Q: The target is a response regulator receiver protein from Halobacteria.

Target sequence: MAPPDRIEHLLLAEDNPGDVRLTKELLKGWDRDPTVHVVSDGADALDFLHQSGEHGDAPRPDVVLLDLNLPRVDGTEVLRELDDDVRDIPVIVLSGTEPGGDKELDDLEDRVQAVAVKPLDVDVLDEVARSVQN

Starting minibinder: PSEAERELMRAIGTLKLPANRRHARRFFEELAYDAKHDPDFPVSYAEAISNAMQLQMVLRKKEARQ

Computed backbone of the complex, before any changes:
């Protein structure tokens, strides 16, 4: 199947309620108008992506916004635990600090499409969507 | 209104487009009302100001790029 040029489903994995509300508000300014799905910890993120548990009927996201600082199962563990069939989904890591903070990607850099500093600038999403289409 | 809130409203006022000023103001007002009046609301008043200031910064940068 050819990759689509539209983004219909976006998964936001973020546990900070203010950041969730702000990120959803910033996404309203994006002309792609995706359905935004929110999970607040890494276990829920994995269940959503793997379509398991309470998320058995979840749609496959076209893009994932992932905060690495998630409770219980953090974002780096989410990246390590993704099944092969969902590793093609582009992941954008959201950072609350500049690159080089305490959370390191190390060997996971190949698993992420980009790292973006919060607050989200949806122009970063446009750049990612263009690069994935090629 | 607090000094932080006054600073936020001044910053919102610097946005060039009326639609952006309304957007940032409404975002803040809805969060702030719930933060102040709903003890179970998950965003504090200080966080509402901070989130609204971040929205204002994004909108201002977007206006500068046009």
């Amino acid at each position: 199947m050819a990759p689509p040029d539209r983004i219909e489903h976006l998964l936001l994995a973020e546990d900070n309620p203010g950041d969730v509300r702000l990120t959803k508000e910033l996404l309203k300014g994006w002309d792609r108008d995706p359905t935004v799905h929110v999970v607040s910890d890494g276990a829920d993120a994995l269940d959503f992506l793997h379509q398991s548990g309470e998320h058995g009927d979840a749609p496959r996201p076209d893009v994932v916004l992932l905060d690495l600082n998630l409770p219980r199962v953090d974002g780096t563990e989410v990246l390590r635990e993704l099944d092969d069939d969902v590793r093609d989904i582009p992941v954008i890591v959201l950072s609350g600090t500049e690159p080089g903070g305490d959370k390191e990607l190390d060997d996971l850099e190949d698993r992420v499409q980009a790292v973006a500093v919060k607050p989200l600038d949806v122009d970063v999403l446009d750049e990612v969507a263009r690069s994935v289409q090629n | 209104p607090s000094e932080a809130e006054r600073e936020l409203m001044r910053a919102i006022g610097t946005l060039k487009l009326p639609a952006n000023r309304r957007h940032a103001r409404r975002f803040f007002e809805e969060l702030a009302y719930d933060a102040k009046h709903d003890p179970d609301f998950p965003v504090s008043y200080a966080e509402a100001i901070s989130n609204a200031m971040q929205l204002q910064m994004v909108l201002r940068k977007k206006e500068a790029r046009q």

A: All structures and binding effects here are computed rather than measured, and may be mistaken.

Q: Binder Phe41 rests against target Arg21, Gln54 meets target Leu22 and Pro119, and Lys62 grazes target Gly29. Is Phe41→Tyr + Gln54→Leu + Lys62→Tyr predicted to bind more strongly, more weakly or the same?

A: Far more weakly. The variant has no reliable placement on the target, so its contacts cannot show which substitution is responsible.

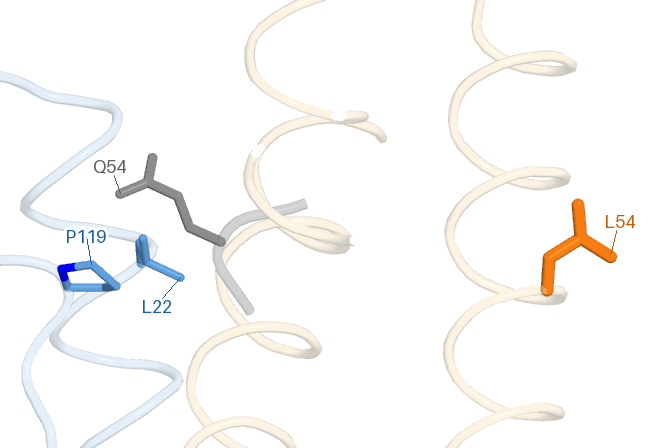
Gln54→Leu overlaid on the baseline pose, with the old side chain gray, the new one orange, and target Leu22 and Pro119 blue. These views use one predicted model apiece and draw its polar contacts as dashes; the description keeps to bonds found in a majority of the models.

Q: Binder Phe27 lies against target Leu22 and Glu25, Val43 against target Pro17, and Arg65 forms salt bridges with target Asp121 and Asp123. What's the verdict on Phe27→Tyr + Val43→His + Arg65→Lys?

A: Unfavourable, with much weaker predicted binding and no dependable pose. Lysine keeps the charge, so added polarity at the two hydrophobic positions may be the trouble.

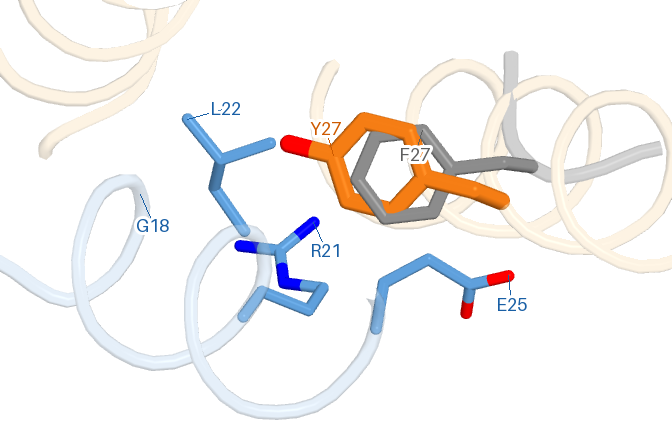
Phe27→Tyr with target Gly18, Arg21, Leu22 and Glu25.

Q: Binder Leu31 brushes target Arg21, Ser50 makes no lasting contact, and Asn51 sits against target Gly18. How would you characterise Leu31→Phe + Ser50→Asp + Asn51→Leu?

A: Favourable: predicted binding improves, and this becomes the baseline. Phe31 presses on target Arg21 and Leu51 reaches target Leu22 as well as Gly18. Asp50 stays clear, and binder Gln54 loses target Pro119. Extra hydrophobic coverage of the target helix probably helps, though no substitution is isolated.

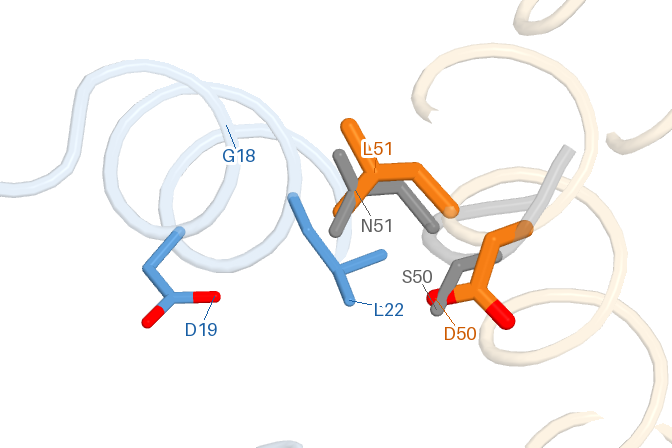
Asn51→Leu + Ser50→Asp with target Gly18, Asp19 and Leu22.

Q: Binder Phe41, in the loop, now only skims target Arg21, while Val58 in helix 3 contacts target Leu26 and Pro119. Does Phe41→Leu + Val58→Gly make the binder stickier?

A: No, it is predicted to be far less sticky, with no convincing pose. Glycine removes the packing side chain and may also loosen the helix.

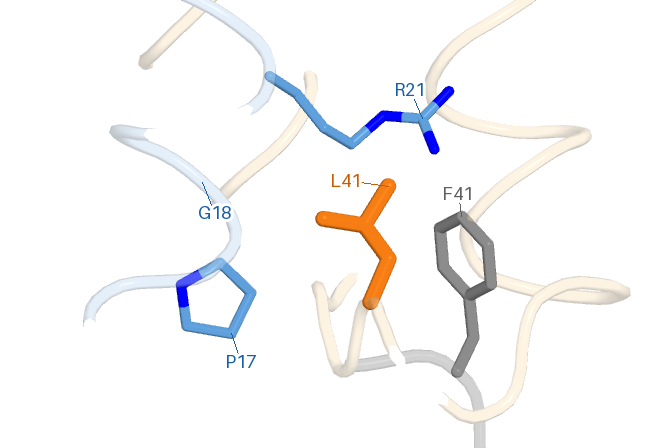
Phe41→Leu overlaid on the baseline pose, with target Pro17, Gly18 and Arg21.

Q: Binder Phe31 leans on target Arg21, which Phe41 touches lightly. Is Phe31→Asn + Phe41→Gln deleterious?

A: Yes, severely so in the prediction, and no clear complex emerges. Polar amides may be poor replacements for rings beside the hydrocarbon stem of that arginine.

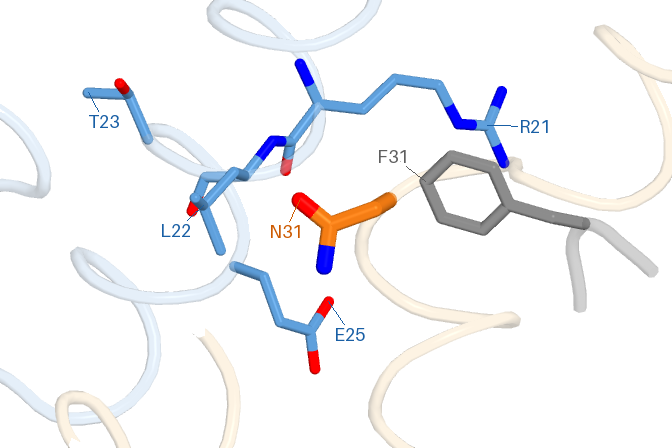
Phe31→Asn overlaid on the baseline pose, with target Arg21, Leu22 and Glu25.

Q: Binder Gln54 contacts target Leu22, and Leu55 grazes target Leu22, Glu25 and Leu26. Does Gln54→Ile + Leu55→Ile gain or lose affinity?

A: It loses much of its predicted affinity and has no reliable pose. Isoleucine branches next to the backbone, so adjacent ones may fit helix 3 poorly.

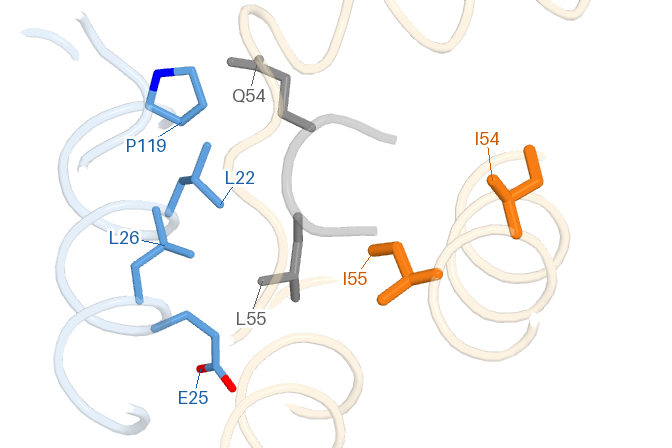
Gln54→Ile + Leu55→Ile overlaid on the baseline pose, with target Leu22, Glu25, Leu26 and Pro119.

Q: Binder His23 hydrogen-bonds to target Glu25, Leu55 skims the same target helix, and Val58 meets target Leu26 and Pro119. Where does His23→Arg + Leu55→Met + Val58→Ala fall: stronger, weaker or unchanged?

A: Weaker, as modelled. Arg23 hydrogen-bonds to the target backbone at Glu25 and Leu26, Met55 lies against target Leu22 and Glu25, and Ala58 keeps valine's partners. Binder Gln54 regains target Pro119, and Lys62 gains a salt bridge to target Asp123. These contacts do not explain the loss.

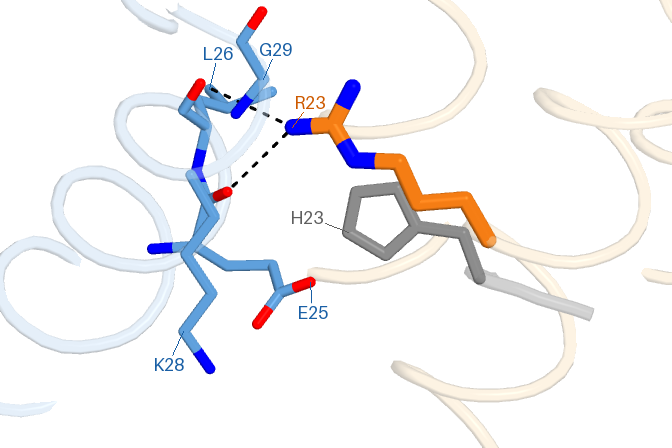
His23→Arg with target Glu25, Leu26, Lys28 and Gly29.

Q: Binder Arg26 pairs with target Glu25 but lies near the like charge of target Lys28, and Phe27 covers target Arg21, Leu22 and Glu25. What's the verdict on Arg26→Asn + Phe27→Met?

A: Unfavourable, with far weaker computed binding and no settled pose. Losing the salt bridge and the ring may outweigh any relief from repulsion.

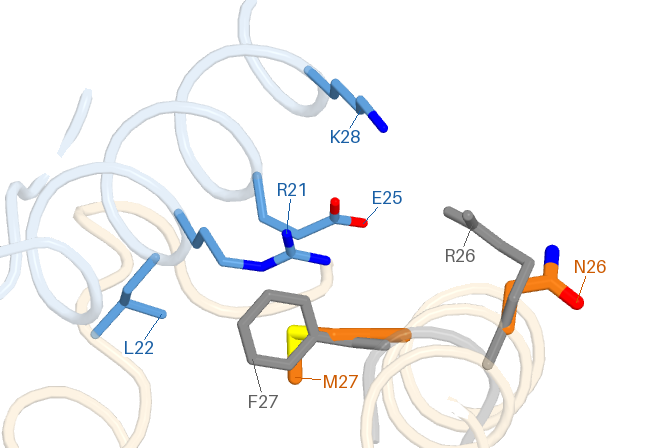
Arg26→Asn + Phe27→Met overlaid on the baseline pose, with target Arg21, Leu22, Glu25 and Lys28.

Q: Binder Val43 touches target Pro17, Gln54 target Leu22, and Val58 target Leu26 and Pro119. Characterise Val43→Thr + Gln54→Leu + Val58→Ala.

A: Unfavourable: predicted binding suffers greatly, and the placement is uncertain. Making one valine polar and shrinking the other plausibly weakens packing against both target prolines.

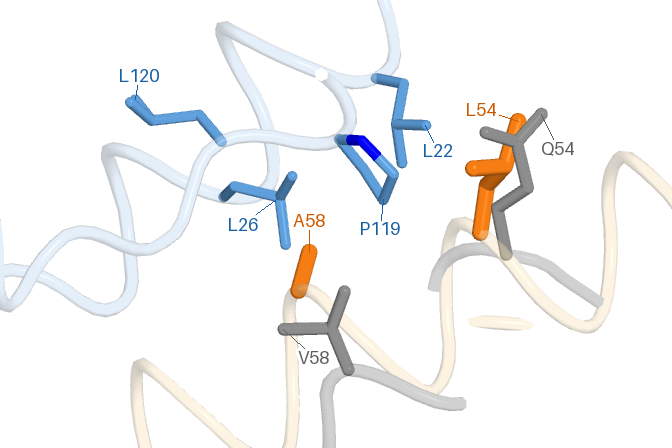
Gln54→Leu + Val58→Ala overlaid on the baseline pose, with target Leu22, Leu26 and Pro119.

Q: Binder Phe41 only brushes target Arg21, as Leu55 does target Leu22, Glu25 and Leu26. Is Phe41→Trp + Leu55→Gln stickier?

A: No, much less sticky by prediction, without a trustworthy pose. Even lightly touching positions may be sensitive to added bulk or polarity.

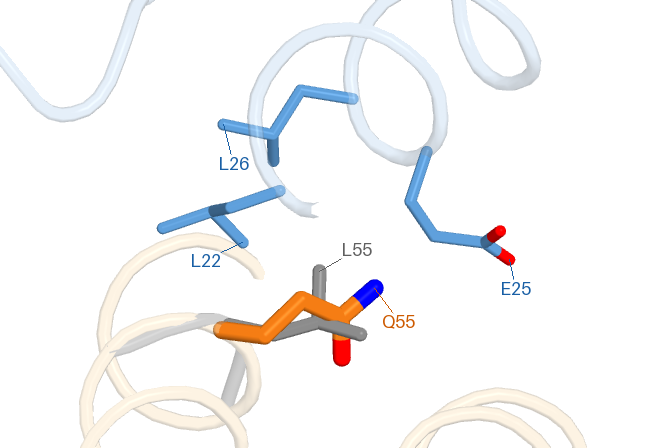
Leu55→Gln overlaid on the baseline pose, with target Leu22, Glu25 and Leu26.

Q: Binder Ala32 in helix 2 and Met57 in helix 3 have no persistent target contact. Is Ala32→Ile + Met57→Phe deleterious?

A: No, it is predicted to be advantageous and becomes the baseline. Neither new residue engages the target, but binder Asp34 gains a salt bridge to target Arg21. The larger side chains may act indirectly, by adjusting the binder's own packing.

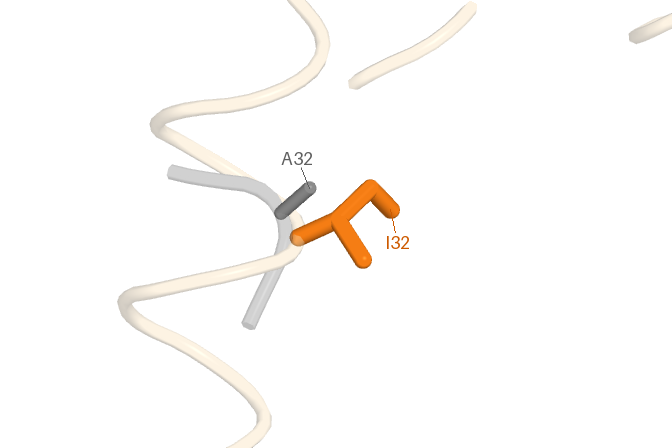
Ala32→Ile, with no target residue near enough to draw.

Q: Binder Phe27 contacts target Leu22 and Glu25, Leu51 target Gly18 and Leu22, and Gln54, in this baseline, target Leu22 and Pro119. Does Phe27→Leu + Leu51→Ile + Gln54→Met gain or lose affinity?

A: Expected affinity drops sharply, and no credible pose remains. All three positions border target Leu22, which suggests that shape matters there as well as hydrophobicity.

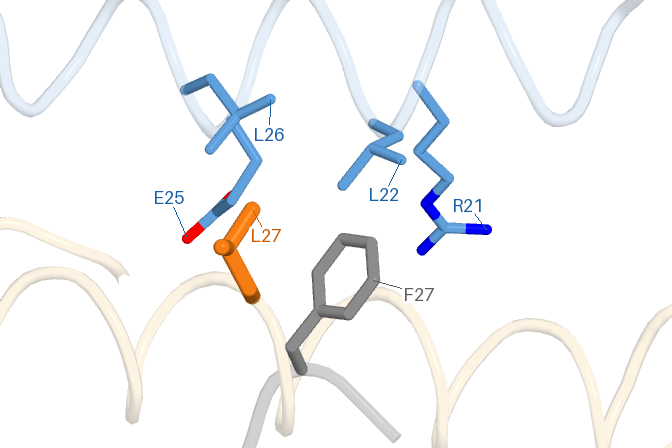
Phe27→Leu overlaid on the baseline pose, with target Arg21, Leu22, Glu25 and Leu26.

Q: Binder Tyr45 and Ala64, both in helix 3, make no regular contact with the target. Is Tyr45→Phe + Ala64→Glu stronger, weaker or unchanged?

A: Far weaker in the prediction, with no dependable pose. The contacts offer no explanation.

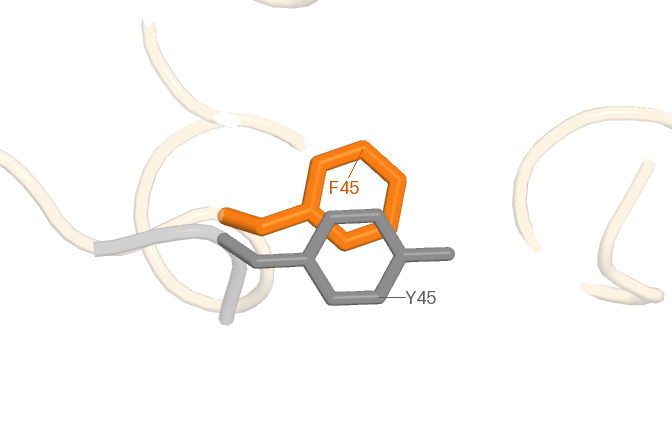
Tyr45→Phe, with no target residue close enough to show.

Q: Binder His23 hydrogen-bonds to target Glu25, and Phe31 rests on target Arg21. What's the verdict on His23→Ile + Phe31→Leu?

A: Favourable: modelled binding improves, making this the baseline. Ile23 only grazes target Glu25, while the restored Leu31 holds target Arg21. Binder Phe41 gains target Pro17, and Leu55 settles against target Leu22 and Glu25. Closer seating elsewhere may more than repay the lost hydrogen bond.

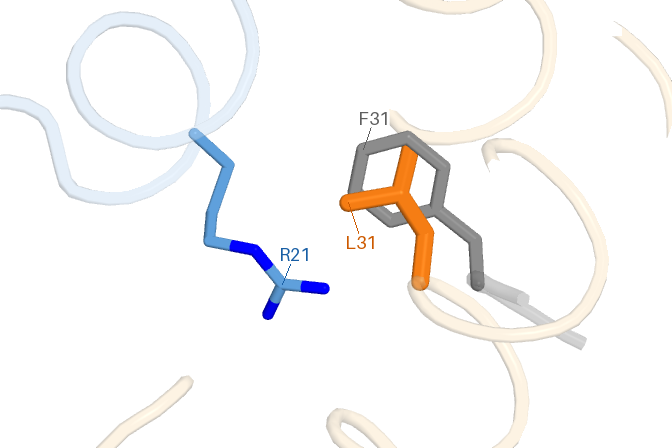
Phe31→Leu with target Arg21.

Q: Binder Phe27 spans target Arg21, Leu22 and Glu25, Phe41 meets target Pro17 and Arg21, and Leu55 target Leu22 and Glu25. Characterise Phe27→Tyr + Phe41→Tyr + Leu55→Lys.

A: Unfavourable: computed binding suffers badly, leaving no clear pose. Hydroxyls and a charge are probably costly to bury at these packing positions.

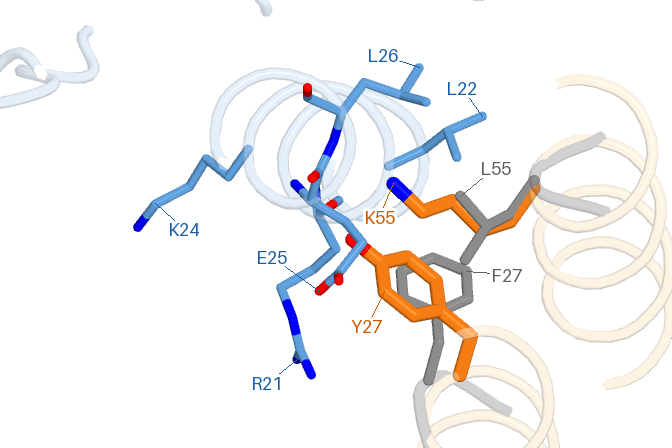
Phe27→Tyr + Leu55→Lys overlaid on the baseline pose, with target Arg21, Leu22, Glu25 and Leu26.

Q: Binder Phe41 lies against target Pro17 and Arg21, and Gln54 against target Leu22. Does Phe41→Gln + Gln54→Trp make it stickier?

A: No, less sticky as modelled. Trp54 reaches target Pro119 as well as Leu22, but Gln41 loses target Pro17 and only brushes Arg21. The loss in the loop may outweigh the added contact.

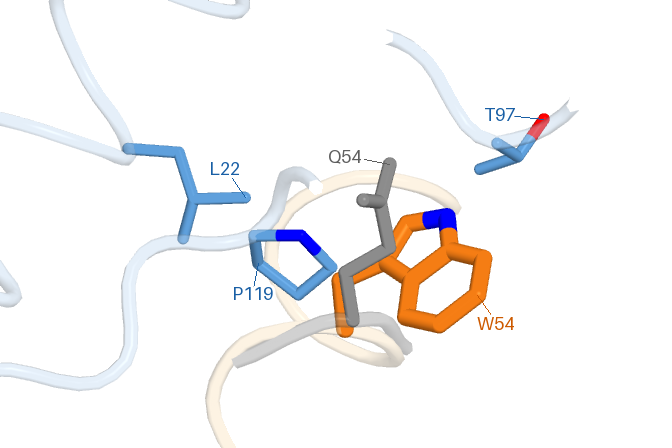
Gln54→Trp with target Leu22, Thr97 and Pro119.

Q: Binder Glu30 just reaches target Arg21, and Lys62 target Gly29. Is Glu30→Met + Lys62→Leu deleterious?

A: Yes, it is predicted to be strongly deleterious, with no reliable pose. Such faint contacts hardly explain it, though these charges may complement the target at longer range.

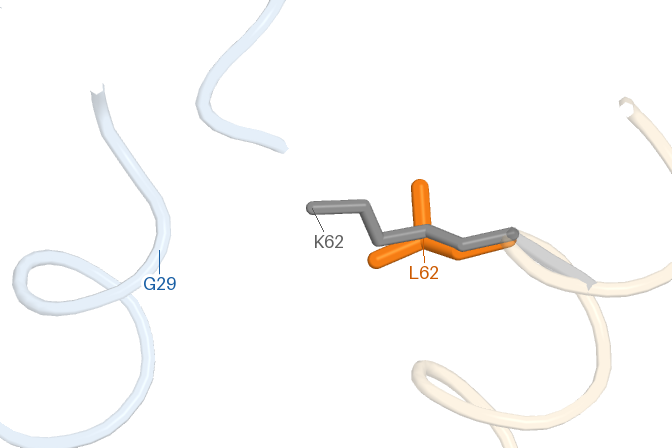
Lys62→Leu overlaid on the baseline pose, with target Gly29.

Q: Which design comes out best?

A: The one carrying His23→Ile + Ala32→Ile + Ser50→Asp + Asn51→Leu + Met57→Phe, with position 31 back at leucine. It is predicted to bind far better than the start, with a confidently modelled interface.

Final sequence: PSEAERELMRAIGTLKLPANRRIARRFFEELIYDAKHDPDFPVSYAEAIDLAMQLQFVLRKKEARQ

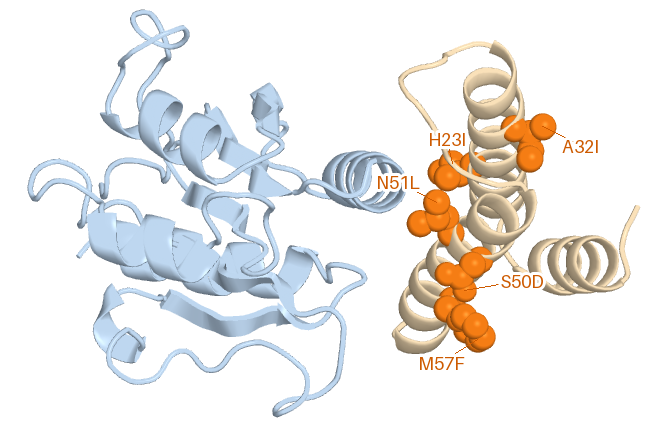
The final complex, with the target pale blue, the binder pale orange, and side chains that differ from the start as orange spheres.

Q: What does this target want from a binder?

A: The predictions favour well-fitted hydrophobic side chains along the target helix from Pro17 to Leu26. The binder's loop residues Phe41, Pro42 and Val43 cover target Pro17. Binder Phe27, Leu51, Leu55 and the polar Gln54 surround target Leu22, Leu31 supports target Arg21, and Val58 meets target Leu26 and Pro119. Salt bridges complete the interface, from binder Asp34 to target Arg21 and from binder Arg65 to target Asp121 and Asp123. Larger hydrophobic residues at binder positions 32 and 57 are favoured as a pair.

The predictions disfavour variants that replace binder Phe27, Phe41, Gln54 or Leu55, shrink Val58, make positions 31 or 43 polar, or strip the charges from Arg26, Glu30 and Lys62. Every variant combines substitutions, so each of these preferences is an inference.